Engineer: The target is a GNAT-family N-acetylglutamate synthase from Actinokineospora.

Target sequence: MQVRRARPGDGKGMAAVHVAAWRAAYVGIMTDDRLAGLSERTFAQRWESLVTSPGEARTFVAETDGRITGIATAGPPRHQVRAGELHMLNVHPDAWGTGTGSALLTRCVDELTLLGYDSAYLWVAEANHRAITFYTHHGWTPDGETMDDHRESPPLREHRYVRDL

Starting binder: DLFDRFMDKLKEALAEGFHPAYIKWEPIPNGRFWVTVFLRKGGVRLEVKSGRPLTPDELKEFIDYLRENVIYLRN

Here is the predicted structure of the unmutated complex.
């Protein structure tokens, strides 16, 4: 298993991970119809666009035997704060428990450190206990901030987690 | 109308290479929302405001557009 910068052509492999990870992780959190309606083709087009013109985004993939098994994006904060942000990290369910998530997280943390941040934050759905356990194990702690993501119905209540770099 | 202008401004920003960084949702009664989309292109920032509360049908159209045209980043 190797972690590398995402590049043009990765969009399909990244979308396969993204859709599979959400369908496994968000059962009982997002509706069954919402999860069934996810489109790999749409996600592949959107990932390809991001990796081709990333701006300030720093996107990585985990790869094993030529297959993408994990994806992560980090970069500048979406809020007016002086911290870097882990925007997303998703691992294909077949690669859970293999160290793939830890390797991606380490790479993102290293990248945020190289960009000059002294701390980082992320948002995670309060009902996503698997992700919360994972981030807590890696030294992330909640800081008390919450938001509701209305791109879902019902909205997802998210909590902010922070870490020193 | 104001919703059409909101959507047109959002589409223009995306076509110019801006990416949504944050969406502010301000609920009011009957499933309506004031919506502000915060976009970035490198160090340049842009706000696109709904100009009035979006109705439930307009909100659905806006969310469907985002799902088709913007990568949805979540942990």
């Amino acid at each position: 298993m190797q972690v590398r910068r995402a590049r043009p052509g990765d969009g399909k492999g990244m979308a396969a991970v993204h859709v599979a990870a959400w369908r496994a992780a968000y059962v009982g959190i997002m509706t069954d119809d919402r999860l069934a309606g996810l489109s790999e083709r749409t996600f592949a087009q959107r990932w390809e666009s991001l990796v081709t013109s990333p701006g300030e985004a720093r996107t990585f993939v985990a790869e094993t035997d030529g297959r993408i098994t994990g994806i992560a994006t980090a970069g500048p904060p979406r809020h007016q704060v002086r911290a870097g942000e882990l925007h997303m990290l998703n691992v294909h369910p077949d690669a859970w428990g293999t160290g793939t998530g830890s390797a991606l997280l380490t790479r993102c943390v290293d990248e945020l450190t190289l960009l000059g941040y002294d701390s980082a934050y992320l948002w995670v759905a309060e009902a996503n206990h698997r992700a919360i356990t994972f981030y807590t194990h890696h030294g992330w702690t909640p800081d008390g901030e919450t938001m509701d993501d209305h791109r879902e119905s019902p909205p997802l209540r998210e909590h902010r987690y922070v870490r020193d770099l | 109308d104001l919703f059409d202008r909101f959507m047109d401004k959002l589409k223009e920003a995306l076509a110019e290479g801006f990416h949504p960084a944050y969406i502010k949702w301000e609920p009011i009664p009957n499933g309506r929302f004031w919506v502000t989309v915060f976009l970035r292109k490198g160090g340049v920032r842009l706000e696109v405001k709904s100009g009035r509360p979006l109705t439930p049908d307009e909100l659905k159209e806006f969310i469907d557009y985002l799902r088709e045209n913007v990568i949805y980043l979540r942990n």

Analyst: All structures and binding outcomes here are predictions, with no experiments behind them.

Engineer: What happens with H19K, R67Y and Y72E in the binder?

Analyst: H19 has no steady contact. R67 touches target R34 and R151 and forms a salt bridge with E152, while Y72 lies against target W22 and R151. This candidate is predicted to bind worse. It has no reliable pose, so contacts cannot single out a cause.

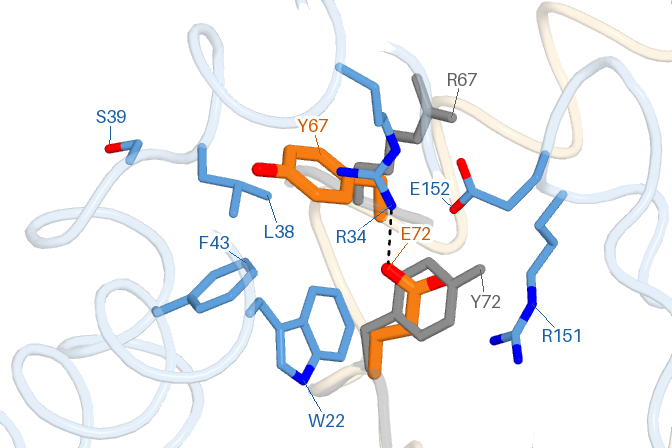
Y72E and R67Y near target W22, R34 and E152, with old side chains gray, new ones orange and target residues blue. Throughout, dashed lines are the polar contacts of just the one model drawn; some don't hold up in repeat predictions, and the text doesn't count them.

Engineer: What about R67M with N75G?

Analyst: Besides R67, this replaces the terminal asparagine, which hydrogen-bonds to target Y135 and the backbones of L89 and W123. Predicted binding is far worse, with no dependable placement. Neither glycine nor methionine can reproduce the old polar side-chain contacts, which may be why.

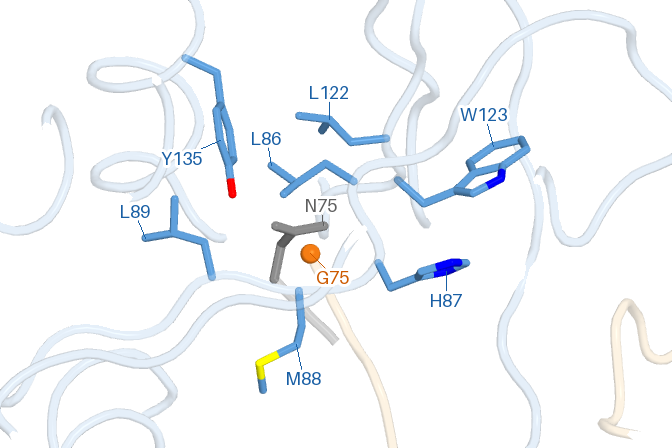
N75G near target L89, W123 and Y135.

Engineer: And I71K with R74F?

Analyst: I71 rests against target H18, R46 and W47, and R74 pairs with target D149, E152 and E158. The candidate is predicted to bind far worse, and its position is uncertain. Adding charge to a nonpolar contact and removing it from an acidic cluster could both hurt.

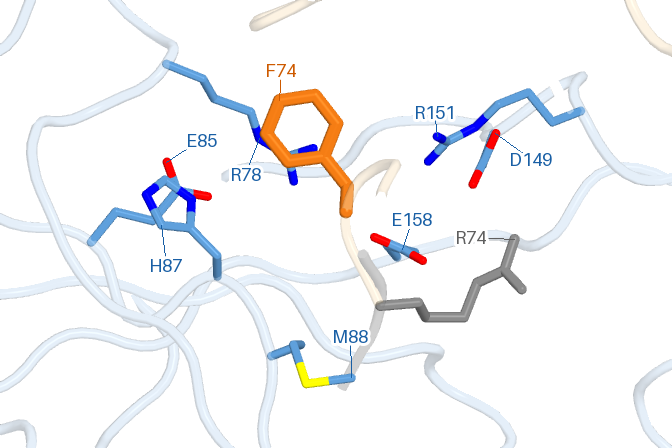
R74F, overlaid on the earlier pose, near target D149, R151 and E158.

Engineer: How do F33L and L73Y fare?

Analyst: F33 touches target H150, and L73 touches target W47, H87 and M88. The pair is predicted to bind far better and becomes the running best. L33 keeps its contact, while Y73 meets target T73, H87 and M88 and bonds through its backbone to R151. Binder I71 also reaches target L50. The binder's tail may sit better, though neither substitution is tested alone.

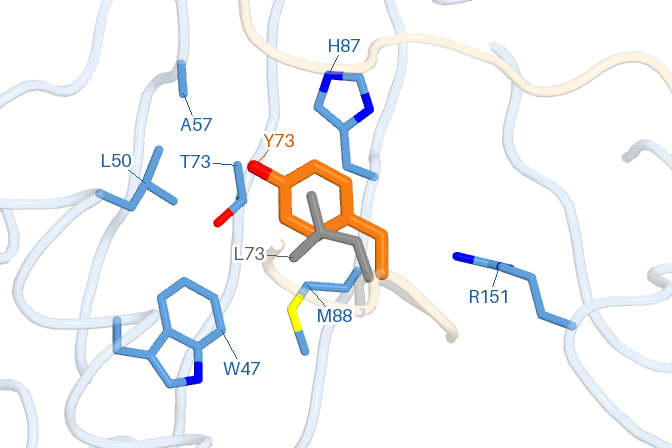
L73Y near target W47, T73, H87 and M88.

Engineer: What if G42N and Y72E are added?

Analyst: G42 grazes target E56, and Y72 now touches target W22, R151 and E152. This is predicted to bind better, so both carry forward. N42 remains peripheral. E72 stays against target W22, gaining a salt bridge to R34 and a backbone hydrogen bond to H18, which may outweigh repulsion from target E152. The earlier setback with Y72E may therefore reflect its companions or the different background.

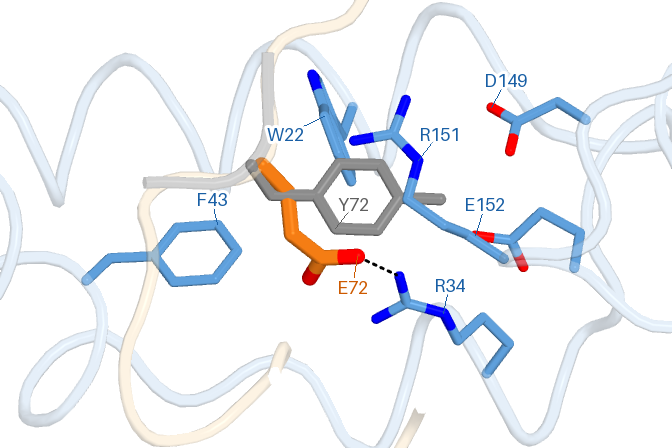
Y72E near target W22, R34 and E152.

Engineer: What do W25F and R74Y do?

Analyst: W25 lies on target H150 and R151, and R74 engages the acidic cluster. The candidate is predicted to bind worse. F25 keeps both partners, whereas Y74 hydrogen-bonds to target E152 but forms no salt bridges, making the lost charge the likelier cause.

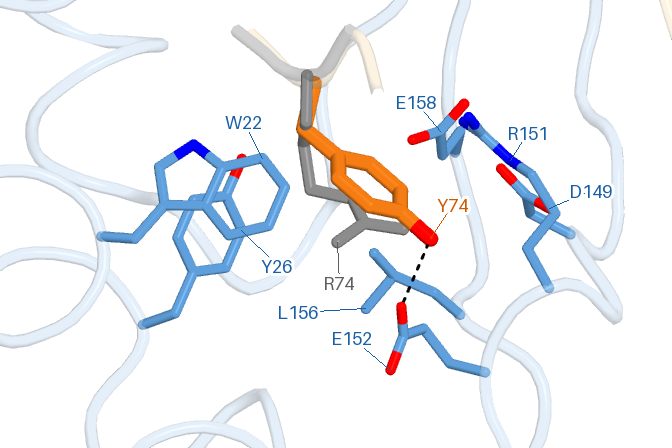
R74Y near target D149, E152 and E158.

Engineer: How about I63E, R67W and N75W?

Analyst: I63 touches target R151, R67 pairs with target E152, and N75 bonds extensively to the target's backbone. Binding is expected to be far worse, and no convincing pose emerges. Tryptophan may be too bulky for the asparagine's pocket, but any of these could contribute.

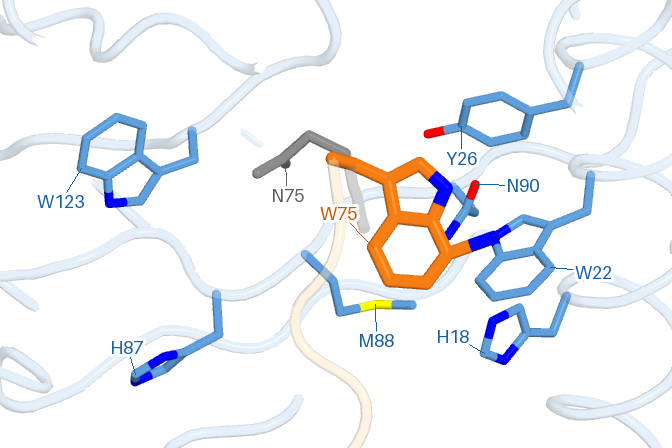
N75W near target Y26, M88 and W123.

Engineer: And W25F paired with R67H?

Analyst: W25 contacts target H150 and R151, and R67 contacts target R34, R151 and E152. This pair is predicted to bind far worse. F25 again keeps its partners. H67 bonds to target R34 and R151 but lacks the E152 salt bridge, and binder R74 loses its bridge to target E158. Shorter, mostly neutral histidine probably supports this charge network poorly.

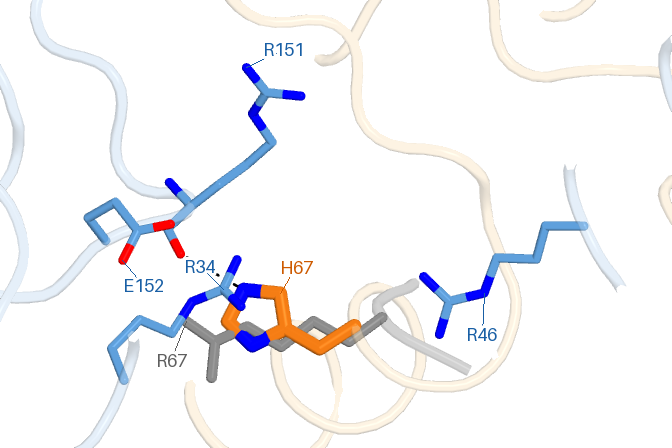
R67H near target R34, R151 and E152.

Engineer: What comes of Y22E and G43N?

Analyst: Y22 leans on target R78 and H79, and the G43 backbone bonds to target E56. Predicted binding is about the same, so the running best stands. E22 still touches target R78 and hydrogen-bonds to H79, perhaps compensating as N43 loses the backbone bond.

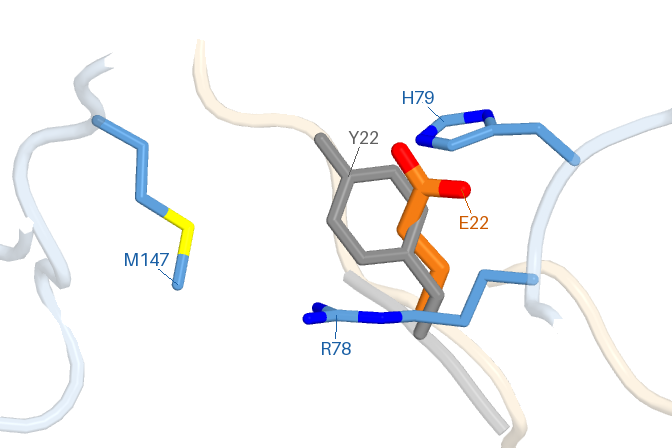
Y22E near target R78 and H79.

Engineer: What about L33G and R40H?

Analyst: L33 touches target H150, while R40 pairs with target E56 and touches P76. The candidate is predicted to bind far worse. G33 has no steady partner, H40 only brushes target E56, and binder Y22, W25 and R74 lose contacts too. Both the missing charge and a glycine-loosened strand are plausible causes.

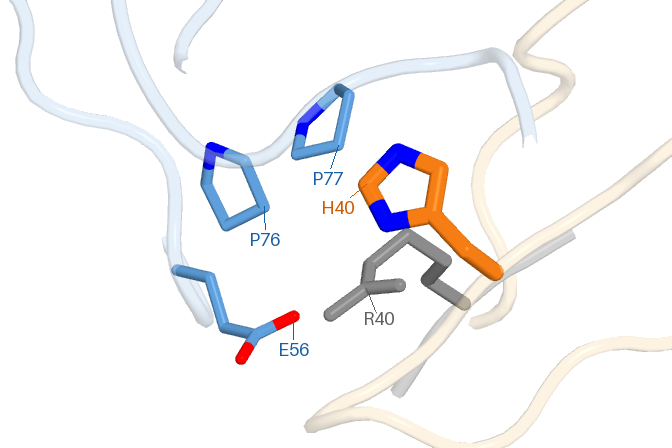
R40H near target E56, P76 and P77.

Engineer: How do I28D, I63V and Y73E compare?

Analyst: I28 has no steady contact, I63 touches target R151, and Y73 meets target T73, H87, M88 and R151. Predicted binding is essentially unchanged, and none is kept. E73 retains target H87 and M88, while V63 and now binder L66 touch target R151. In this combination, position 73 apparently needs no ring.

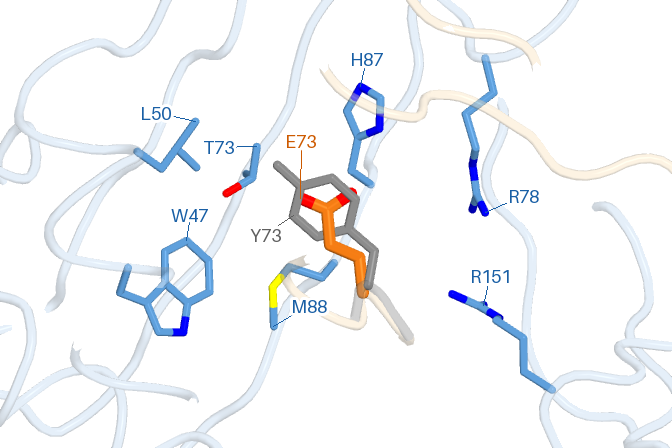
Y73E near target T73, H87 and M88.

Engineer: And I23E, V70L and Y73L?

Analyst: I23 grazes target R151, V70 grazes target R46, and Y73 lies against the target's strands. This is predicted to bind far worse, without a trustworthy pose. It partly undoes the earlier favorable pair, which may matter, but the effects cannot be separated.

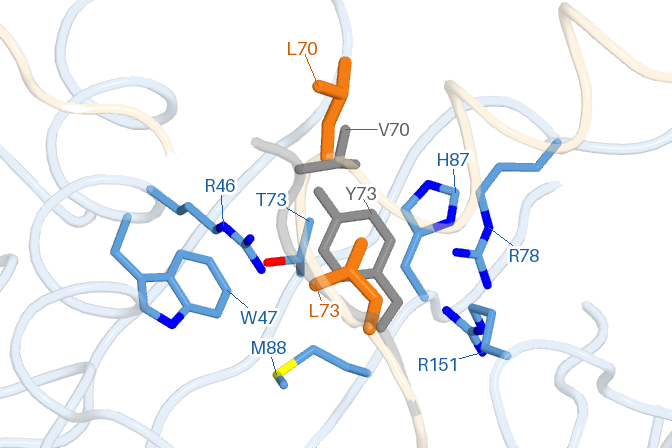
Y73L and V70L near target R46, H87 and M88.

Engineer: What does V70L do alongside A21R?

Analyst: A21 touches target R78, and V70 skims target R46. Modelled binding is far worse, with the placement unresolved. R21 might repel target R78, although leucine at binder position 70 is again a suspect.

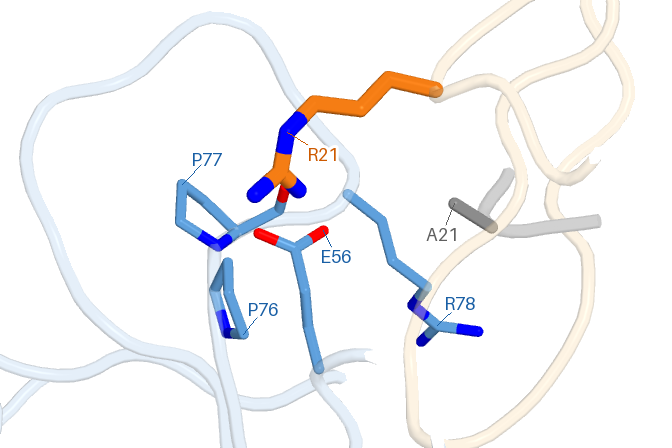
A21R, overlaid on the earlier pose, near target E56 and R78.

Engineer: What about P20L, L59H and V70T?

Analyst: P20 and L59 have no steady partners, and V70 has only its light contact. The candidate is predicted to bind better and becomes the running best. H59 reaches target H150, while L20 and T70 add no contacts. Binder I23, R45 and Y73 gain contacts with target R151, R78 and W47, respectively, suggesting a broader adjustment that no single substitution can claim.

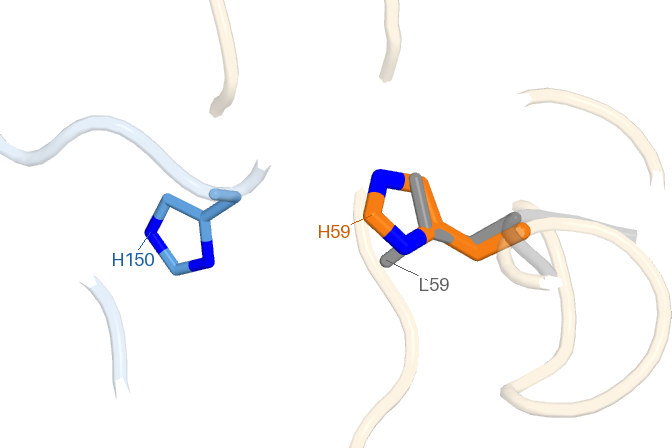
L59H near target H150.

Engineer: How do W25Q and N75M fare?

Analyst: W25 covers target D149, H150 and R151, and the N75 side chain bonds to target L86, L89, W123 and Y135. This is predicted to bind worse. Q25 keeps only target H150, and M75 occupies the pocket without the amide's hydrogen bonds. Either loss could be responsible.

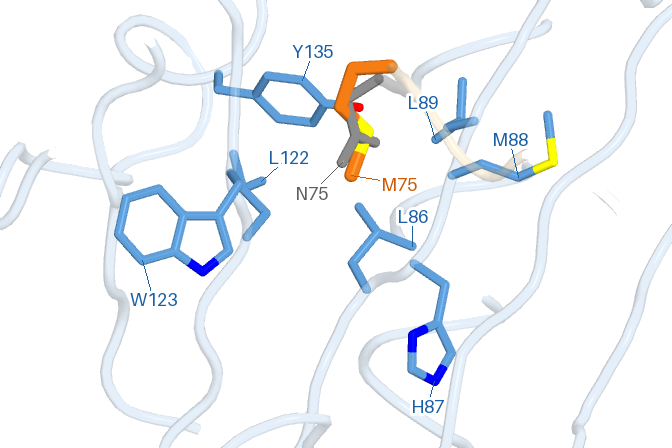
N75M near target L86, M88 and Y135.

Engineer: And V44E, T70V and R74Y?

Analyst: V44 has no steady contact, T70 brushes target R46, and R74 bridges to the target's acidic cluster. The candidate is predicted to bind worse. E44 and V70 add no contacts. Y74 touches target W22, Y26 and M30, among others, but packing again seems a poor replacement for salt bridges.

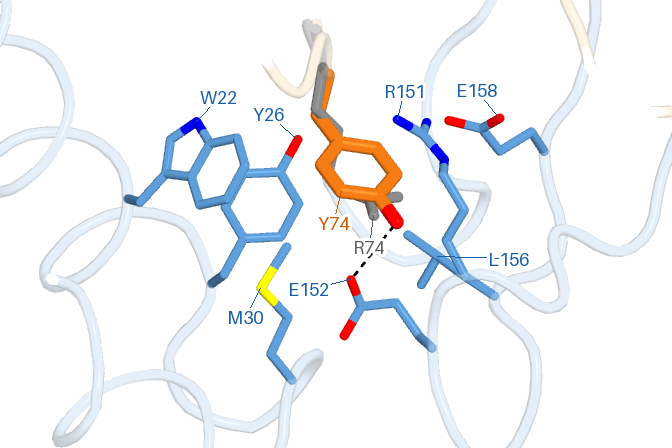
R74Y near target W22, Y26, E152 and E158.

Engineer: Which candidate ranks highest overall?

Analyst: The one carrying P20L, F33L, G42N, L59H, V70T, Y72E and L73Y, which is predicted to bind far better than the start, with a confidently modelled interface.

Its sequence: DLFDRFMDKLKEALAEGFHLAYIKWEPIPNGRLWVTVFLRKNGVRLEVKSGRPLTPDEHKEFIDYLRENTIEYRN

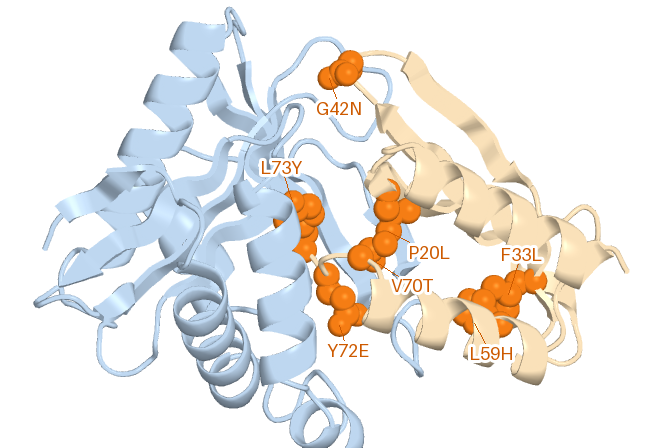
The final complex, with the target pale blue, the binder pale orange and side chains that differ from the start as orange spheres.

Engineer: What does this target want from a binder?

Analyst: The predictions favor a closely fitted tail: nonpolar I71 against target W47 and L50, acidic E72 beside target R34, and Y73 on target H87 and M88, where glutamate also seems tolerated. They favor positive R74 at target D149, E152 and E158, and the small amide of N75 against the target's backbone.

Outside the tail, they favor arginines at binder positions 40 and 67 for target E56 and E152, with binder W25, H59 and I63 covering target H150 and R151. They disfavor candidates that remove those arginines or R74, replace N75, or put glycine at 33, leucine at 70 or positive charge at 21 or 71. Because the substitutions come in groups, each preference remains an inference.